User: The target is a STAS domain-containing protein from Streptomyces: MESPKVTVRSDADGVYVVSCAGEFDQDTIGELGTICARLDSGAKLLVLDVKNVAFADSSFLNTLIRLRNTRPLVLEGPLPDQLSRLLTLTGALGLFEMRDDDAQAS

The starting binder is a nanobody: QVQLVEYGGGSVQAGGYLRLSCVASGSLASNNVRGWYRQAPGKERELVASILSNGVAIYADSVKGRFTISRDNAKNTVYLQMNSLKPEDTAVYYCAALEFTPRDRDYWGQGTQVTVSS

Backbone model:
């Protein structure tokens, strides 16, 4: 039982890092959407830090796909096991650019 | 208890088409993801297509443009329209239902054979 938490920080050069922690489902995903909608429309890159996501369902995936389709988006890992399983089983893993992937970790 | 049953497999000439269906019985979470996977002899099972409860579809590159996944939530049924079939599409096709809930369950059908002859 882990309440969702979404926090934002601004990095240099128009990059915003949105950190997601806790459990995300259709009842709790709204805050992430709201926060992302408030970001400067001139933002060059949105980084979603997902390393602390404890649980995610298809509504979280839907939100990620929507964000990816409307603005430059990178996921910052490592992916938690449950989120990795969601992305792998749905075939969505290849849709997203990952940050902090080591090129030697193939 | 959830059961998935695939229908529509069979043999067809290259260039032909088939339509698979998968009927789910039992209780699935409303936000379940449905998918089709396939396994050819000597190969690992691979994703073919998945579809989210709102109709968003994701396709493997090897089938994009030729296959279409769709779902009828009222009938708990998912479909795979397979056009322009090639011999390399020959495999056992499995449907799946993925529940991303606190229980985090996945359910698999028994599979249906698709054979594409040149």
């Amino acid at each position: 039982m882990e309440s969702p938490k979404v926090t934002v920080r601004s990095d240099a050069d128009g990059v915003y890092v949105v950190s997601c922690a806790g459990e995300f489902d259709q009842d709790t995903i709204g805050e992430l959407g709201t926060i992302c909608a408030r970001l400067d429309s001139g933002a060059k890159l949105l980084v979603l830090d997902v390393k602390n996501v404890a649980f995610a369902d298809s509504s979280f995936l839907n939100t990620l796909i929507r964000l990816r389709n409307t603005r430059p988006l990178v996921l910052e890992g490592p992916l938690p096991d449950q989120l990795s399983r969601l992305l792998t089983l749905t075939g969505a893993l290849g849709l997203f650019e990952m940050r902090d992937d080591d090129a030697q970790a193939s | 208890q959830v059961q998935l049953v695939e229908y529509g497999g069979g043999s067809v000439q290259a260039g032909g088409y088939l339509r698979l269906s998968c009927v789910a019985s039992g209780s699935l979470a409303s936000n379940n993801v449905r998918g089709w996977y396939r396994q050819a002899p000597g190969k690992e099972r691979e994703l073919v297509a998945s579809i989210l409860s709102n109709g968003v579809a994701i396709y493997a590159d090897s089938v994009k443009g030729r296959f279409t996944i769709s779902r009828d939530n009222a009938k708990n049924t998912v479909y795979l329209q397979m056009n322009s079939l090639k011999p390399e599409d020959t495999a056992v096709y499995y449907c799946a239902a993925l529940e991303f809930t606190p229980r985090d369950r996945d359910y698999w059908g028994q599979g249906t054979q698709v054979t594409v002859s040149s």

How does it sit?

Reply: All structures and binding effects here are computed, not measured, and numbering runs sequentially along each chain. The binder's CDR1 residue N31 hydrogen-bonds to target D57 and S58. In CDR2, S50 bonds to the target's T90 backbone and N54 to its N62, while L52 and I58 cover target L61, I65, G91 and A92. In CDR3, F100 rests on target D57 and L86, and D104 and D106 form salt bridges with target R85.

User: What does N31→D + F100→W + D106→Y do to the binder?

Reply: Predicted affinity falls. D31 puts a negative charge beside target D57, and Y106 gives up the salt bridge to target R85. Both plausibly cost more than W100 gains by reaching R85.

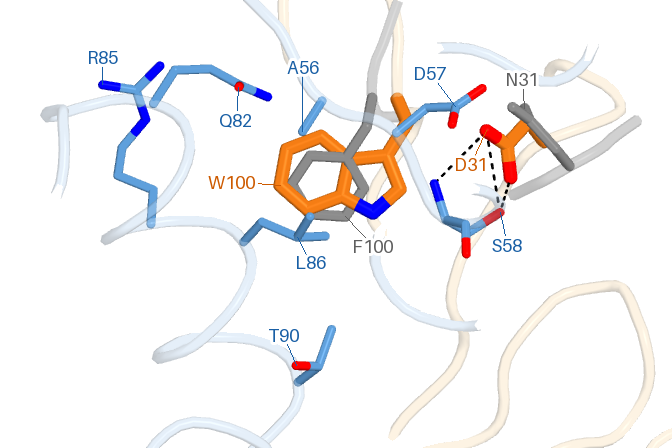
F100→W and N31→D near target D57, S58, R85 and L86, with old side chains gray, new ones orange and target residues blue. Throughout, dashed lines are the polar contacts of just the one model drawn; the text counts only contacts that most of the models share.

User: And S50→Y + L98→I + F100→L?

Reply: A large predicted loss, with no reliable binding mode. Tyrosine may be too bulky where the small S50 meets target T90, though both CDR3 swaps also alter packing residues.

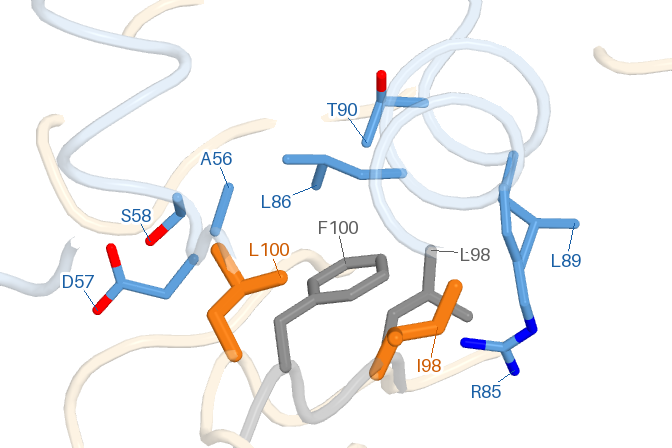
F100→L and L98→I overlaid on the earlier pose, by target D57, L86 and L89.

User: What about N31→S + L52→F + F100→L?

Reply: This mutant is predicted to bind worse. F52 extends to target I65, but S31 drops the hydrogen bond to target D57, and L100 offers target L86 a smaller surface.

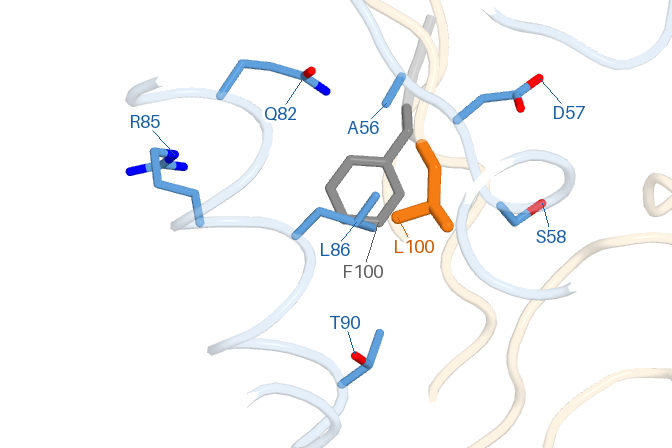
F100→L beside target D57, S58 and L86.

User: How does A29→N + T101→S + P102→K fare?

Reply: Predicted affinity increases, making this the current lead. The contacts explain little: CDR1 position 29 still has no stable partner, S101 only grazes target F55 as threonine did, and K102 now lies against target M1.

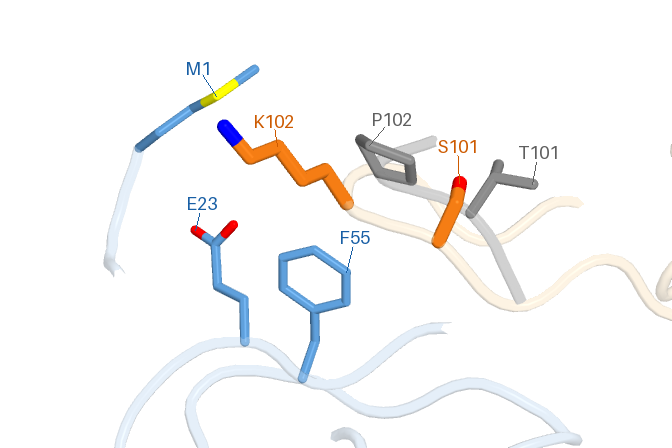
P102→K and T101→S near target M1, E23 and F55.

User: What happens with S50→T + N54→D + D106→E?

Reply: The swaps are predicted to be tolerated, with no real gain, so the lead stays. These similar side chains keep their respective bonds to target T90, N62 and R85.

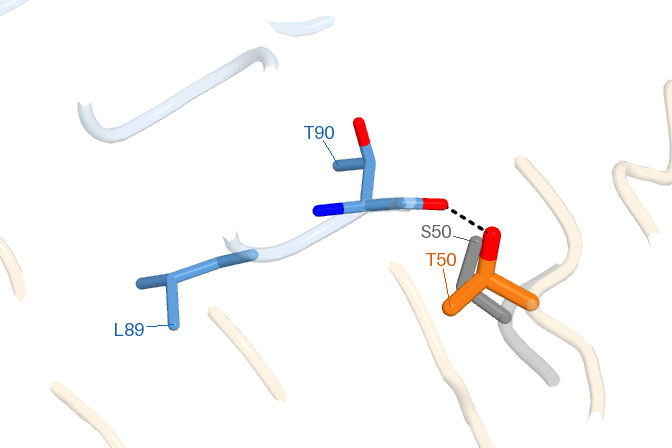
S50→T beside target L89 and T90.

User: And N54→D + V56→A + I58→S?

Reply: Predicted affinity drops sharply, and the binder finds no convincing placement. I58 covers target G91, A92 and L95 in the lead, so shrinking it along with V56 probably leaves that nonpolar patch bare.

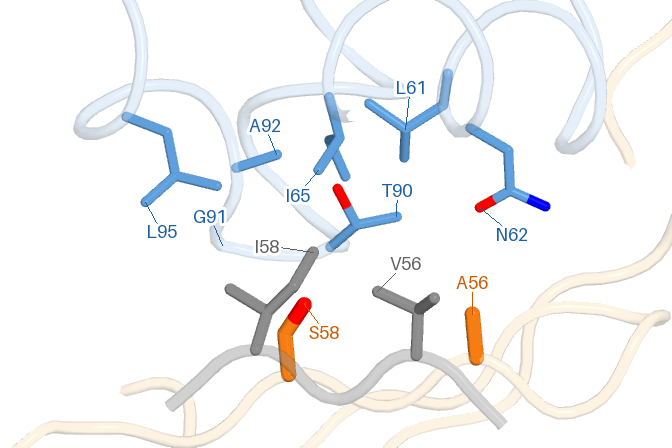
I58→S and V56→A by target I65, G91, A92 and L95.

User: What of L52→D + F100→Y + D106→N?

Reply: These are predicted to be very damaging, leaving the pose uncertain. A charge replaces the leucine against target L61, a hydroxyl is added to the ring on target L86, L89 and T90, and the charge paired with target R85 disappears. Any could contribute.

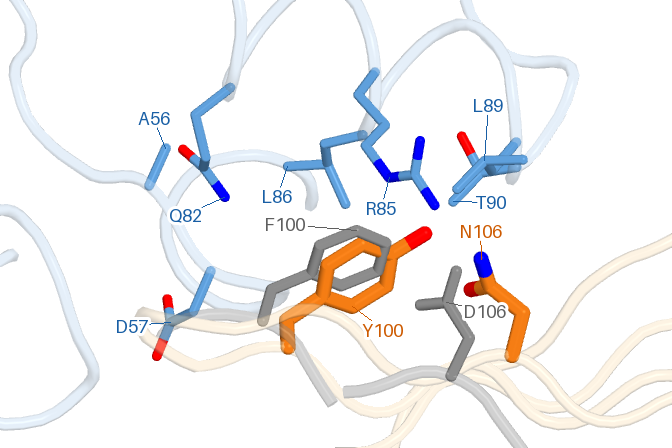
F100→Y and D106→N near target R85, L86 and L89.

User: How about L52→Y + N54→D + I58→S?

Reply: A predicted gain, and this becomes the current lead. Where leucine touched only target L61, Y52 also covers I65, A92 and L95 and hydrogen-bonds to the backbone of T90, G91 and A92. The binder shifts: D54 bonds to target N69, its S58 bonds to target G91, and N31 lets go of target D57.

N54→D and I58→S also appear in the failed mutant with V56→A, so context matters. Tyrosine plausibly takes over the surface that isoleucine vacates.

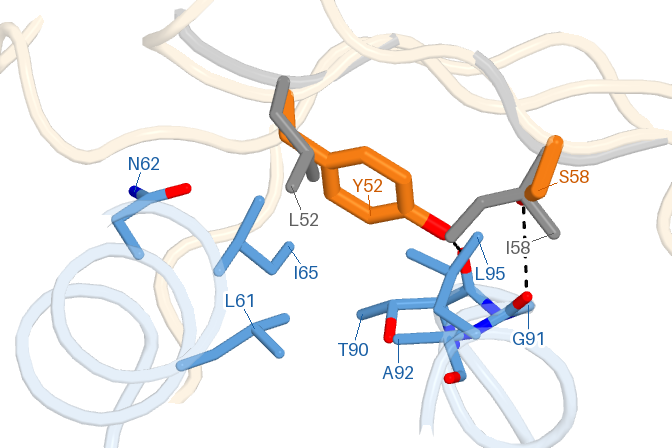
L52→Y and I58→S by target L61, I65, G91, A92 and L95, with the old binder overlaid on the new pose.

User: What does Y52→H + V56→L + S58→N do?

Reply: It is predicted to bind far worse, with no dependable pose. Histidine probably cannot span tyrosine's nonpolar and backbone contacts, and larger residues at 56 and 58 may crowd the site.

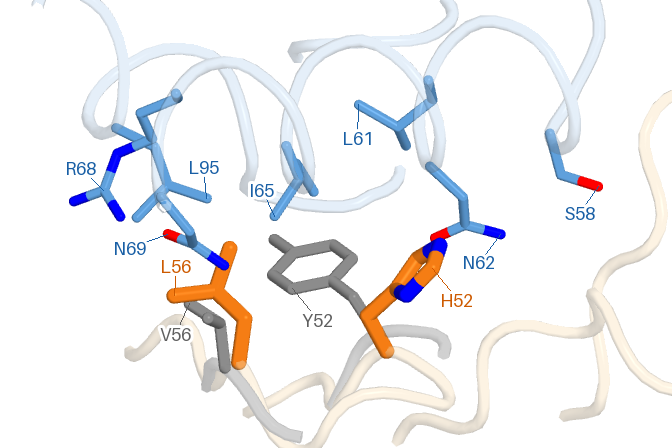
Y52→H and V56→L overlaid on the earlier pose, near target L61, I65 and L95.

User: And N31→L + S50→N + S101→A?

Reply: Predicted affinity decreases greatly, though the swapped positions keep their contacts and L31 adds target Q26. Elsewhere, binder V33 leaves target T90 and Y52 loses its bond to target G91. That hints at a disturbed fit but only partly explains the loss.

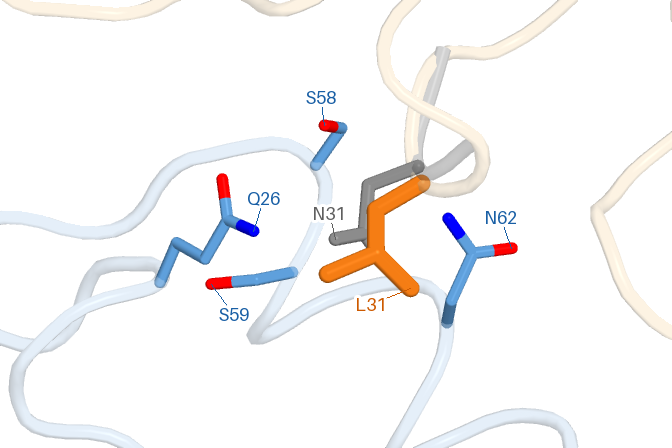
N31→L among target Q26, S58, S59 and N62.

User: What about Y52→D + V56→S + R103→K?

Reply: A heavy predicted loss, and no trustworthy pose emerges. Lysine keeps the charge that R103 offers target D27, so the likelier cause is putting small polar groups against target I65 and L95.

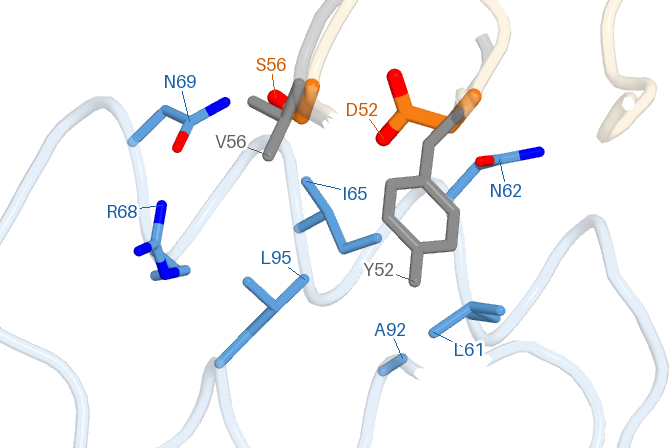
Y52→D and V56→S overlaid on the earlier pose, near target L61, I65 and L95.

User: How does N29→D + F100→I + S101→D fare?

Reply: Predicted affinity falls steeply. D29 loses the hydrogen bond N29 makes to target Q26 in the lead, and I100 keeps target L86 and L89 but misses T90. D101 also sits near target D57, where repulsion is possible.

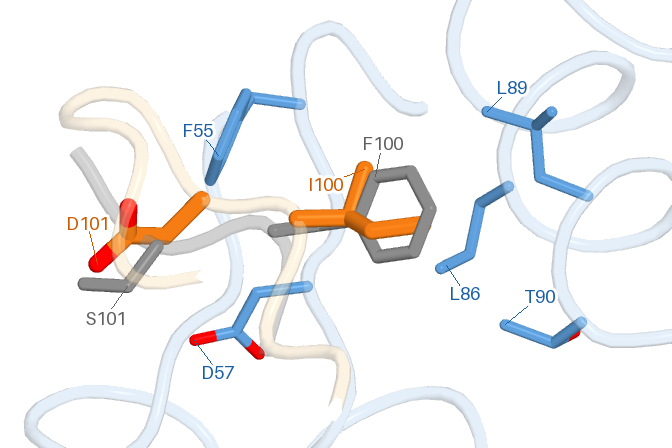
F100→I and S101→D by target F55, D57, L86 and T90.

User: And Y52→F + S58→F?

Reply: The pair is predicted to be highly damaging. F52 keeps the nonpolar contacts, but both positions lose their hydrogen bonds to the target backbone around G91. This suggests packing alone is insufficient, although F58's bulk may also matter.

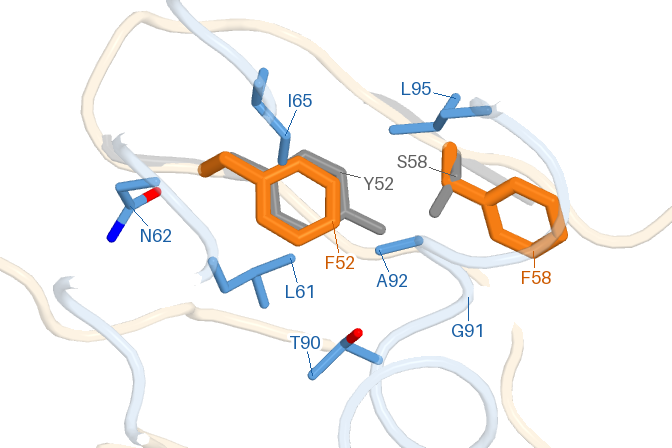
Y52→F and S58→F near target T90, G91 and A92.

User: What happens with N29→Q + Y52→T + V56→Q?

Reply: The mutant is predicted to bind much worse and has no settled placement. Threonine is probably too short to replace tyrosine, and glutamine brings a polar group where valine lay on target I65 and L95.

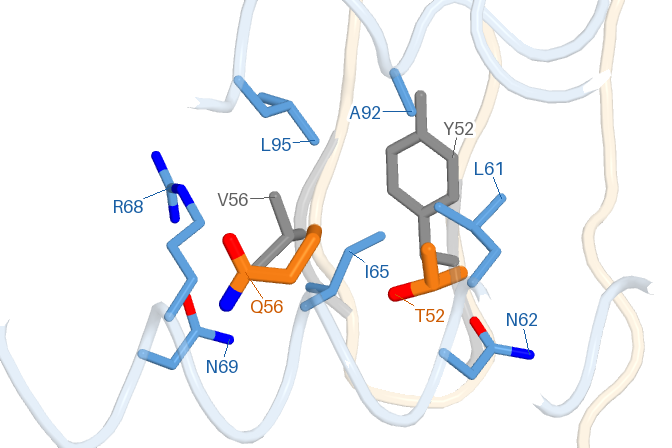
Y52→T and V56→Q overlaid on the earlier pose, by target L61, I65 and L95.

User: What of D54→S + F100→D + R103→G?

Reply: Predicted affinity decreases markedly. D100 abandons target L86, L89 and T90 for F55 and D57. The bond from 54 to target N69 goes, as do the salt bridges from 103 to target D27 and from K102 to target E23. New bonds from S101 to target A56 apparently cannot compensate.

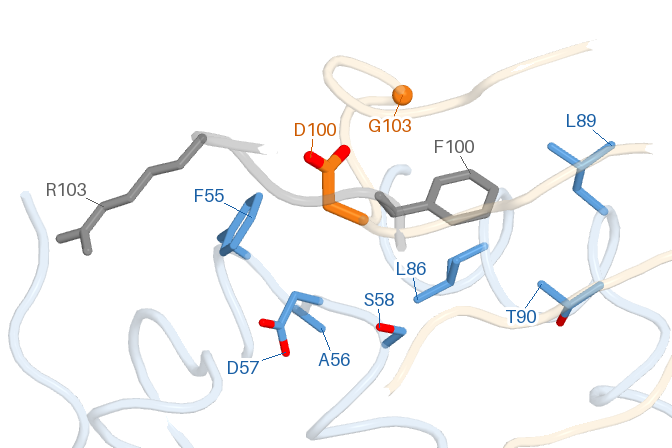
F100→D and R103→G near target F55, D57, L86 and L89.

User: How about A57→T + E99→S?

Reply: These are predicted to be advantageous and join the current lead. The contacts show no reason: CDR2 position 57 still just brushes target L95, and CDR3 position 99 keeps its backbone bonds to target S58. Removing a negative charge near target D57 might help.

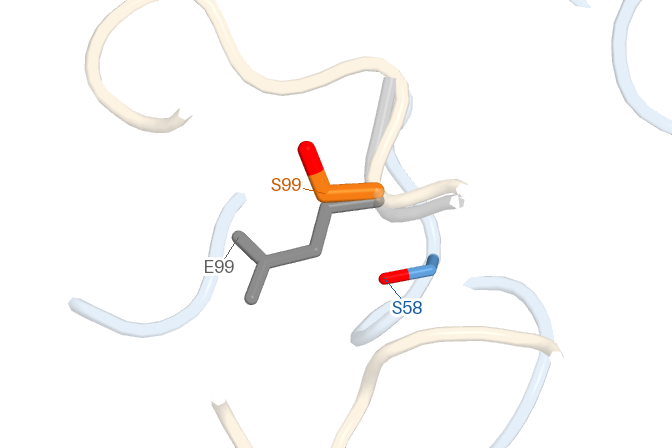
E99→S beside target S58.

User: And Y52→L + V56→A + S101→T?

Reply: A large predicted loss. L52 retains only target I65 and makes none of tyrosine's hydrogen bonds, A56 hardly reaches target L95, and binder S53 releases target N62. T101's contact with target D57 seems little recompense.

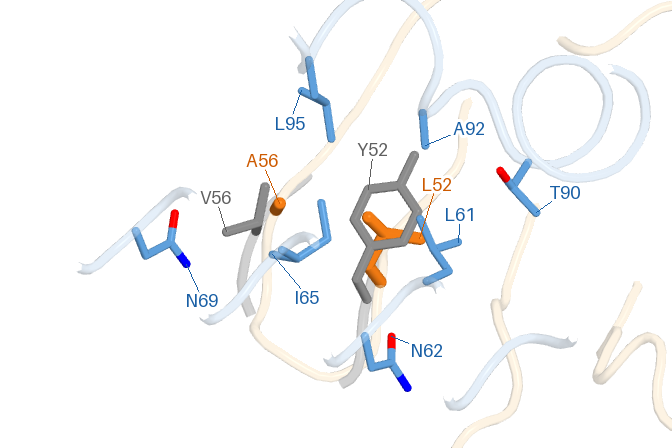
Y52→L and V56→A by target L61, I65 and L95.

User: What does Y52→W + S101→K + R103→W do?

Reply: Predicted affinity falls a long way, despite a new salt bridge from K101 to target D57. W52 covers the nonpolar patch but lacks tyrosine's backbone bonds, S53 again releases target N62, and W103 loses target D27.

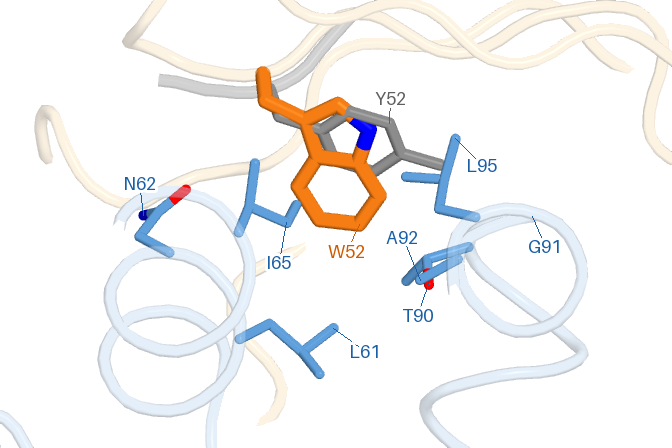
Y52→W among target L61, I65, T90, A92 and L95.

User: And N29→E + S99→F + R103→S?

Reply: Predicted affinity is essentially unchanged, so the lead stays. The bonds from 29 to target Q26 and from 103 to target D27 vanish, suggesting they are dispensable, though binder N32 gains one to target N62. F99 still holds target S58 through its backbone.

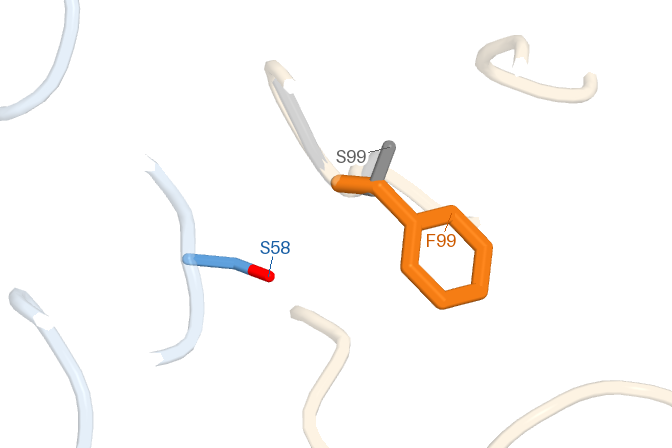
S99→F beside target S58.

User: Which design is best overall, and what does this target want?

Reply: The best carries A29→N + L52→Y + N54→D + A57→T + I58→S + E99→S + T101→S + P102→K. It has a confidently modelled interface and is predicted to bind far better than the start: QVQLVEYGGGSVQAGGYLRLSCVASGSLNSNNVRGWYRQAPGKERELVASIYSDGVTSYADSVKGRFTISRDNAKNTVYLQMNSLKPEDTAVYYCAALSFSKRDRDYWGQGTQVTVSS

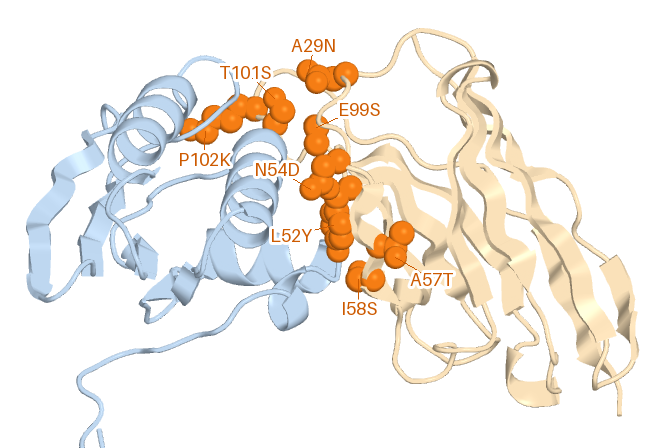
The final complex, with the target pale blue, the binder pale orange and side chains differing from the start as orange spheres.

The predictions favor tyrosine at binder position 52, whose ring covers target L61, I65, A92 and L95 while its hydroxyl can reach the T90–A92 backbone. Around it they favor nonpolar V56, small hydroxyl-bearing residues at 50 and 58, and polar N31, S53 and D54 facing target S58, N62 and N69. F100 supplies a second nonpolar anchor on target L86, L89 and T90. Positions 29 and 103 look more forgiving, and 99 binds through its backbone.

The predictions argue against replacing Y52 or F100, shrinking V56, putting charges on the nonpolar patches or placing acids beside target D57. Since every mutant combines swaps, these preferences are inferences, with no single swap's effect isolated.